The target was an HTH marR-type domain-containing protein from Aliarcobacter.

Target sequence: METKKISICHCTNMRQISRKITNIYDEFLKPSNLNVTQYSLLSNLKRVQPIKMNDFSKVVKLDRTTLVRNLKPLINLSLIEIKSIDKSKAQLLELSQKGIELQNEGYKYWQKAQEYIEQTINHAELEIFYTIVKKMESLEIPKERN

Starting antibody Fv, with VH and VL each numbered sequentially: VH: QVQLQESGPGLVKPSETLSLTCTVSGFLDLFFPYHWVRQAPGKGLEWLGVIDFLEVTDYNTPFTSRLTISVDTSKNQFSLKLSSVTAADTAVYYCARQFTTPIDHWGQGTLVTVSS VL: EIVLTQSPDFQSVTPKEKVTITCRASQSIDLWVHWYQQKPDQSPKLLIKHTSMLFSGIPSRFSGSGSGTDFTLTINSLEAEDAATYYCQQQFNEHSTFGQGTKLEIK

All structures and binding outcomes here are predictions drawn from modelled interfaces, and none was measured.

## Mutant 1: VH Phe32 and VL Leu31

VH Phe32 to Ala, together with VL Leu31 to Ile, was expected to hurt binding. In the starting design, the phenylalanine rested against target Tyr130, while the leucine only grazed target Glu115. The mutant could not be placed reliably on the target, so its contacts were unknown. Losing the aromatic ring was a plausible cause, but the mutations were not separated. The starting design remained the parent sequence.

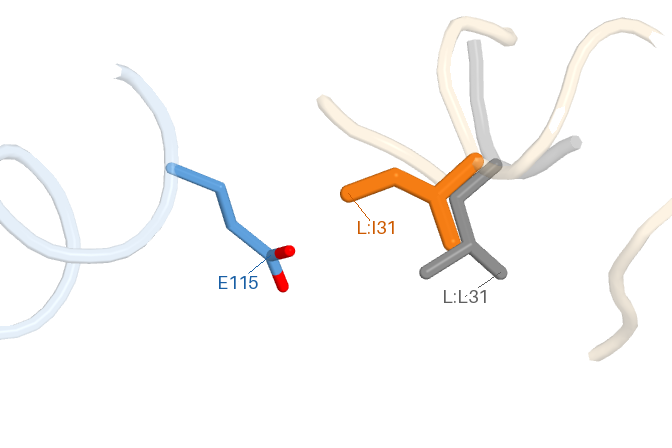
VL Leu31 to Ile beside target Glu115, with the old side chain gray, the new one orange and the target blue. Throughout, dashed lines are the polar contacts of just the one model drawn; some don't hold up in repeat predictions, and the text doesn't count them.

## Mutant 2: VH Phe31 and Thr100

With VH Phe31 to Tyr and VH Thr100 to Ser, predicted binding was much stronger. The CDR-H1 ring moved its packing from target Lys134 to Tyr130. In CDR-H3, serine kept threonine's hydrogen bond to target Glu118 and added one to Gln114, while neighboring VH Thr101 settled against target Trp110. Shedding a methyl group may have let the hydroxyl fit this polar patch better, although either mutation could have driven the gain. Both were carried forward.

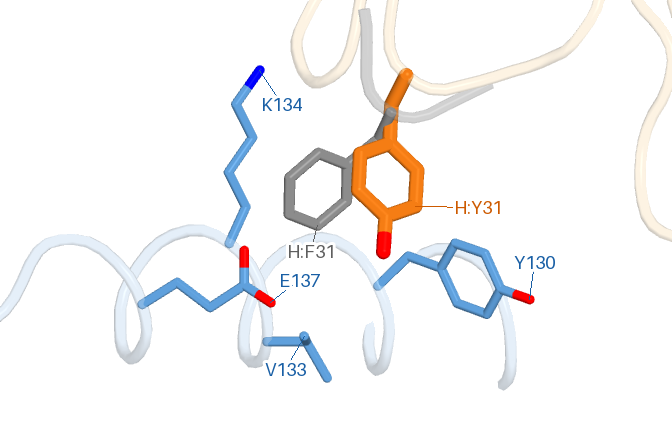
VH Phe31 to Tyr, with target Tyr130, Val133, Lys134 and Glu137.

## Mutant 3: VH Pro102

VH Pro102 to Tyr was predicted to be highly advantageous. The CDR-H3 proline had made no lasting contact, whereas tyrosine laid its ring against target His123. CDR-H1 also engaged more closely: VH Phe27 gained a backbone hydrogen bond to target Lys134 and packing against Lys135, and VH Tyr31 reached target Lys134. The added aromatic surface probably helped, and removing proline's constraint may have let the loop adjust. This mutant became the parent sequence.

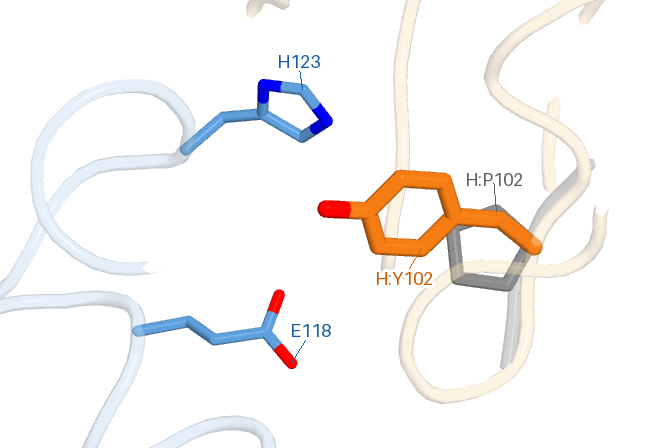
VH Pro102 to Tyr, with target Glu118 and His123.

## Mutant 4: VH Phe99 and VL Asn93

Combining VH Phe99 to Leu with VL Asn93 to Pro weakened predicted binding. The CDR-H3 phenylalanine had spanned target His123, Leu126, Glu127 and Tyr130, but the smaller leucine reached only Tyr130. In CDR-L3, proline kept the packing against target Tyr107 and made a backbone hydrogen bond to it, yet lacked the amide that had bonded to target Gln103 and Asn104. Either loss could have mattered, and neither mutation was kept.

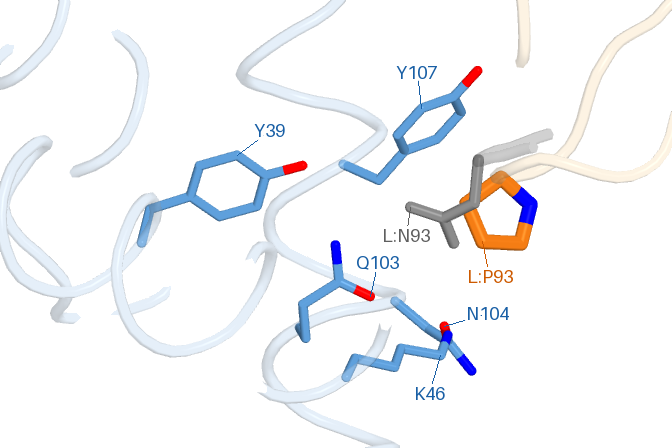
VL Asn93 to Pro, with target residues including Gln103, Asn104 and Tyr107.

## Mutant 5: VH Phe99 and VL Lys49

VH Phe99 to Leu, now paired with VL Lys49 to Arg, made the Fv far less likely to bind, by the model. Leucine held target Leu126 and Tyr130 but let go of His123 and Glu127. The framework arginine kept the salt bridge to target Glu118 and added one to Glu115, but adjacent VL His50 lost its hold on Glu118. The extra charge pairing evidently did not offset these losses, and the parent sequence stood.

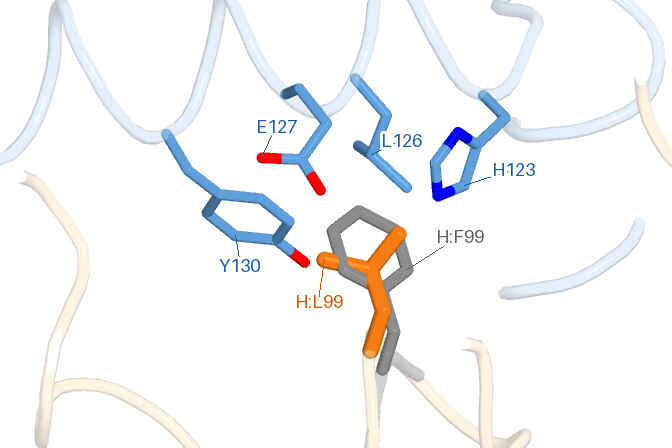
VH Phe99 to Leu, with target His123, Leu126, Glu127 and Tyr130.

## Mutant 6: VH Ser100 and Asp104

VH Ser100 to Phe with VH Asp104 to Thr was predicted to be severely damaging. Serine had hydrogen-bonded to target Gln114 and Glu118, and aspartate to target His123, despite lying near the like charge of target Glu127. No trustworthy arrangement emerged for the mutant. A bulky ring with no hydroxyl would seem a poor match for the serine's polar site, but that remained an inference. Both mutations were dropped.

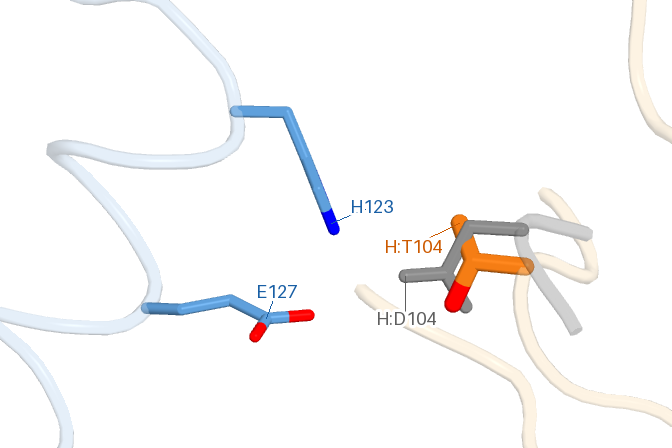
VH Asp104 to Thr, with target His123 and Glu127.

## Mutant 7: VH Val56

VH Val56 to Tyr left predicted binding about the same. Both side chains leaned on target Arg47 from CDR-H2. Nearby VH Leu54 gained packing against target Arg47, Val48 and Val59, while VL His50 and VL Glu94 lost packing against target Glu118 and Arg47, respectively. The larger residue seemed to redistribute contacts without net benefit, and valine stayed.

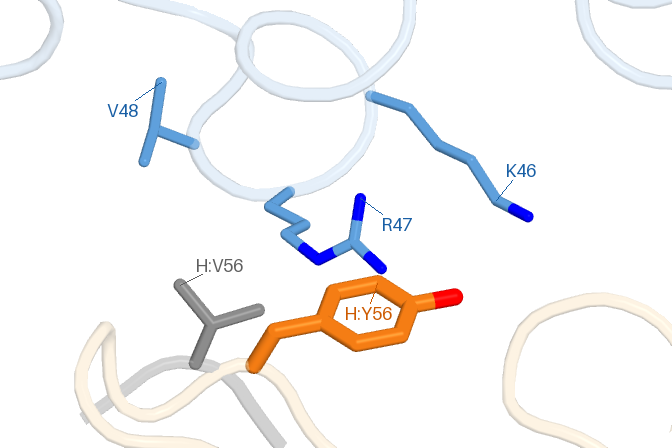
VH Val56 to Tyr, with target Lys46, Arg47 and Val48.

## Mutant 8: VH Tyr31 and Arg97

Changing VH Tyr31 to Gln and VH Arg97 to His was expected to hurt greatly. In the parent sequence, tyrosine lay against target Lys134 and hydrogen-bonded to Glu137; glutamine turned to target Tyr130 instead. Histidine, shorter than arginine and mostly neutral, lost the salt bridge to target Glu127. VH Phe27 and Leu28 also loosened around target Lys134, so the cost may have been spread along this helix. Neither mutation was retained.

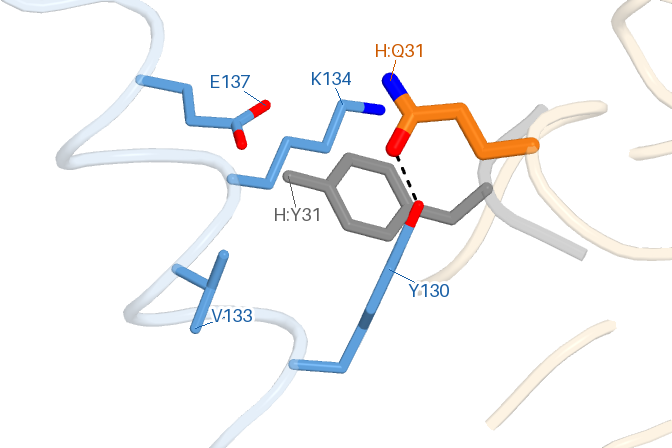
VH Tyr31 to Gln, with target Tyr130, Val133, Lys134 and Glu137.

## Mutant 9: VH Thr101

VH Thr101 to Val was predicted to be tolerated, with no clear gain. Valine, similar in shape, kept the contact with target Trp110 and extended to Gln111, suggesting that the threonine hydroxyl was dispensable. Next door, VH Tyr102 traded target His123 for packing and a hydrogen bond with Glu118. The parent sequence kept its threonine.

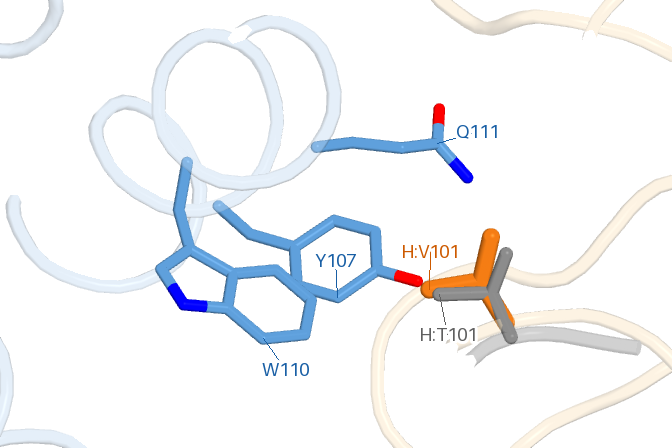
VH Thr101 to Val, with target Tyr107, Trp110 and Gln111.

## Mutant 10: VH Phe27 and Leu28

After VH Phe27 to Leu and VH Leu28 to Gln, predicted binding was weaker. The phenylalanine had covered target Thr131, Lys134 and Lys135, with a backbone hydrogen bond to Lys134; its replacement merely brushed that lysine. Glutamine gave up the original leucine's contacts with target Tyr130 and Lys134. Lysine's long hydrocarbon stem offers a nonpolar surface, which the original pair probably covered better. The mutant was set aside.

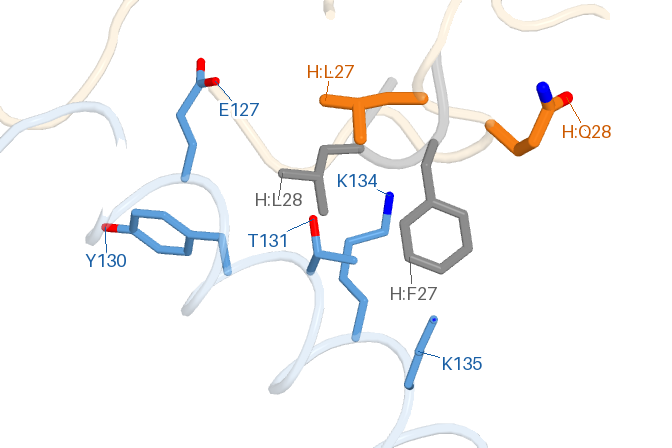
VH Phe27 to Leu and Leu28 to Gln, with target residues including Tyr130, Thr131, Lys134 and Lys135.

## Mutant 11: VL His50 and Phe55

VL His50 to Asn plus VL Phe55 to Gln gave much weaker predicted binding. Asparagine still touched target Glu115 and hydrogen-bonded to Glu118, but no longer packed against the latter. Glutamine scarcely reached target His123, where phenylalanine had rested, and the salt bridge from VL Lys49 to target Glu118 disappeared. Preserving a hydrogen bond apparently could not make up for removing both CDR-L2 rings, so the parent sequence was unchanged.

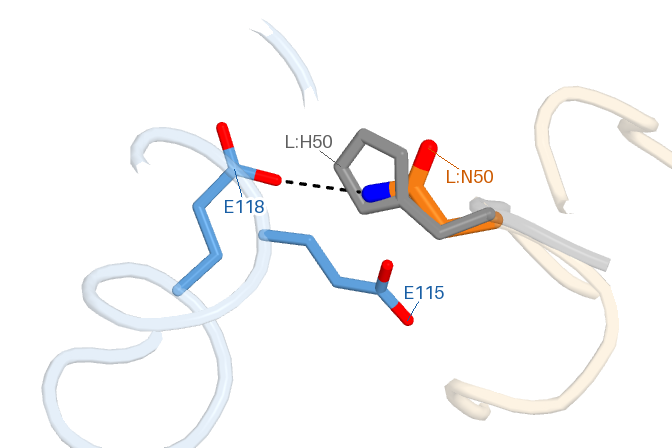
VL His50 to Asn, with target Glu115 and Glu118.

## Mutant 12: VL Asn93

VL Asn93 to Ile was predicted to be damaging. Isoleucine sat against target Asn104 and Tyr107 but could not reproduce asparagine's hydrogen bonds to target Gln103 and Asn104. Proline had lost the same bonds earlier. Because this mutation came alone, it argued more directly that the site favors a polar amide over plain hydrophobic contact. Asparagine was retained.

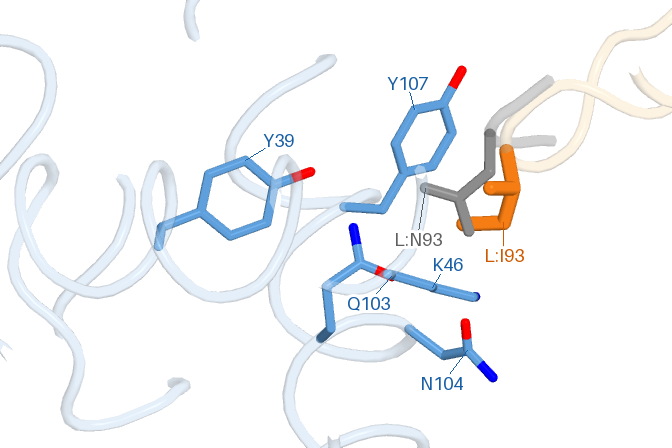
VL Asn93 to Ile, with target residues including Gln103, Asn104 and Tyr107.

## Mutant 13: VH Asp52 and VL Phe92

The mutant carrying VH Asp52 to Glu and VL Phe92 to Val was less likely to bind, by the model. The longer acid preserved the salt bridge to target Arg47. Valine, however, only skimmed target Tyr107, whereas phenylalanine had lain across both Asn104 and Tyr107. The contacts pointed toward the CDR-L3 mutation without proving it responsible, and neither went forward.

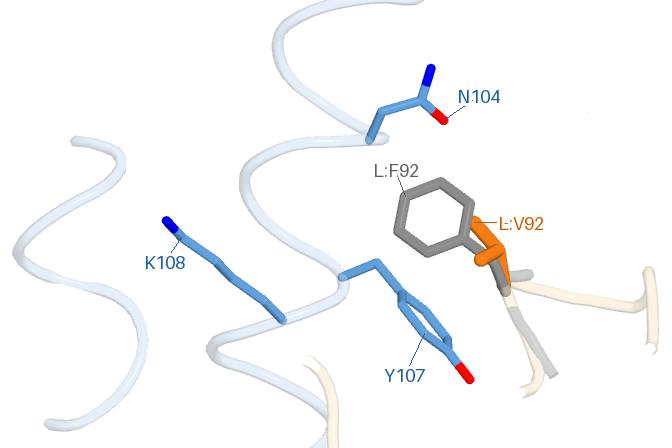
VL Phe92 to Val, with target Asn104, Tyr107 and Lys108.

## Mutant 14: VL Phe92

On its own, VL Phe92 to Glu was expected to hurt. Like valine, glutamate lost target Asn104 and kept only a glancing contact with Tyr107. It formed no salt bridge with nearby target Lys108 in return. This supported the idea that the phenyl ring's fit against the helix mattered, and phenylalanine stayed.

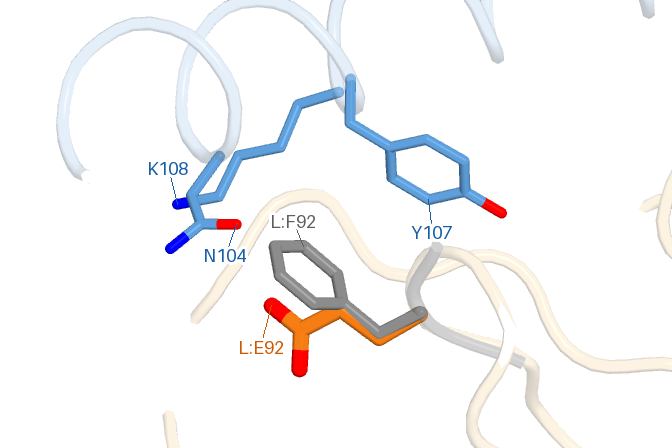
VL Phe92 to Glu, with target Asn104, Tyr107 and Lys108.

## Mutant 15: VH His105

VH His105 to Asn made essentially no difference to predicted binding. Neither residue, at the end of CDR-H3, held a persistent contact with the target, so there was presumably little to gain or lose. The parent sequence remained as it was.

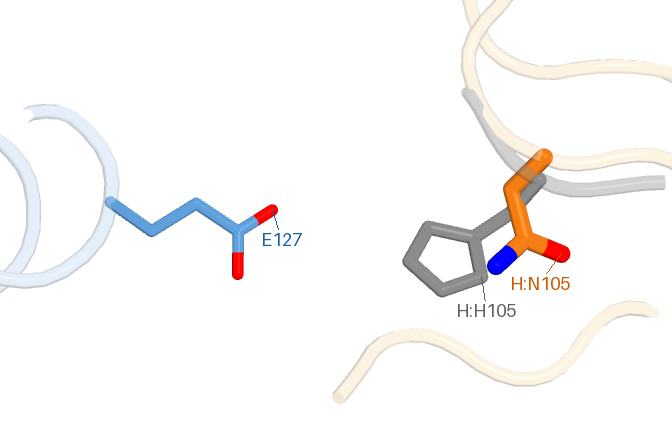
VH His105 to Asn, with target Glu127.

## Mutant 16: VH Tyr31 and VL Phe92

VH Tyr31 to Asp with VL Phe92 to Tyr sharply weakened predicted binding. Aspartate formed a salt bridge to target Lys134 and a hydrogen bond to Tyr130, but lost the bond to Glu137. The new VL tyrosine shifted from target Asn104 and Tyr107 to Lys108, and VL Asn93 lost its hydrogen bonds, as did the VH Phe27 backbone at target Lys134. These disturbances may have outweighed the new salt bridge. Both mutations were discarded.

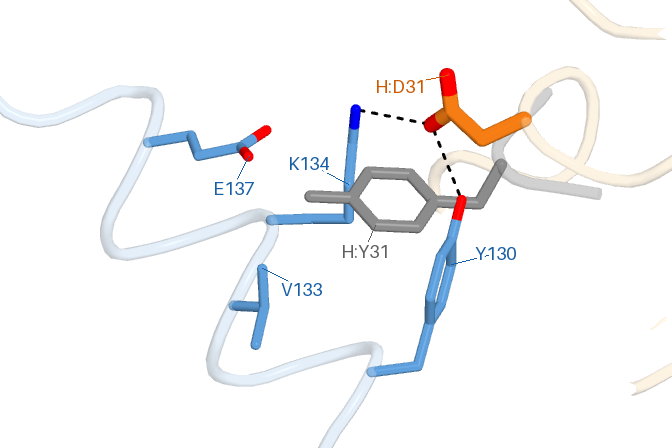
VH Tyr31 to Asp, with target Tyr130, Val133, Lys134 and Glu137.

## Mutant 17: VH Phe53 and VL Trp32

VH Phe53 to Asp together with VL Trp32 to Ser was expected to help. The CDR-H2 phenylalanine had lacked a stable partner, whereas aspartate joined VH Asp52 in pairing with target Arg47. In CDR-L1, tryptophan's packing across target Gln111, Lys112 and Glu115 gave way to serine's hydrogen bond to Glu115 and a backbone bond to Gln111. Both plausibly suited these charged, polar surfaces, though their shares could not be separated. Both were kept.

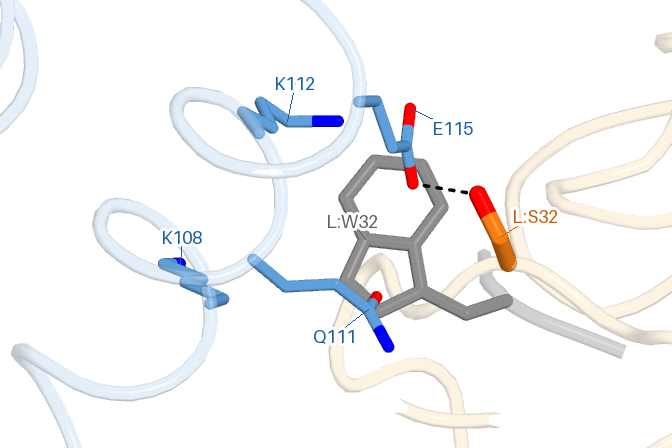
VL Trp32 to Ser, with target Lys108, Gln111, Lys112 and Glu115.

## What the target wants from a binder

Mutant 17 was the best overall, with a confidently modelled interface and much stronger predicted binding than the start. It carried VH Phe31 to Tyr, Phe53 to Asp, Thr100 to Ser and Pro102 to Tyr, plus VL Trp32 to Ser.

Final sequence: VH: QVQLQESGPGLVKPSETLSLTCTVSGFLDLYFPYHWVRQAPGKGLEWLGVIDDLEVTDYNTPFTSRLTISVDTSKNQFSLKLSSVTAADTAVYYCARQFSTYIDHWGQGTLVTVSS VL: EIVLTQSPDFQSVTPKEKVTITCRASQSIDLSVHWYQQKPDQSPKLLIKHTSMLFSGIPSRFSGSGSGTDFTLTINSLEAEDAATYYCQQQFNEHSTFGQGTKLEIK

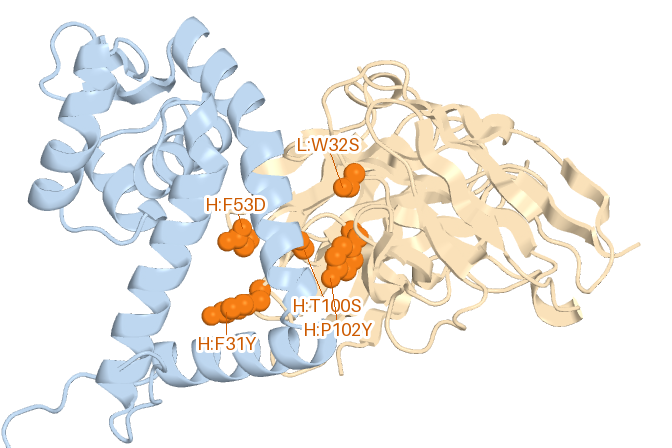
The final complex, with the target pale blue, the Fv pale orange and side chains that differ from the start as orange spheres.

The predictions favored aromatic and hydrophobic cover along the target's helical stretch from His123 to Lys135, supplied by VH Phe27, Leu28, Tyr31, Phe32, Phe99 and Tyr102 and by VL Phe55. Of these, only VH Tyr102 had its benefit isolated. Around target Gln103, Asn104 and Tyr107, single mutations supported the phenyl ring of VL Phe92 beside the amide of VL Asn93.

Elsewhere, the favored designs matched the target's polarity. The small hydroxyl residues VH Ser100 and VL Ser32, along with VL His50, hydrogen-bonded to the patch formed by target Gln114, Glu115 and Glu118. Basic VL Lys49 and VH Arg97 met target Glu118 and Glu127, respectively, and acidic VH Asp52 and Asp53 met target Arg47.

The predictions generally argued against trimming the rings that covered target Tyr107, His123 and Tyr130, or replacing hydrogen-bonding side chains with nonpolar ones. They also disfavored designs that gained a salt bridge while losing the packing and hydrogen bonds around it.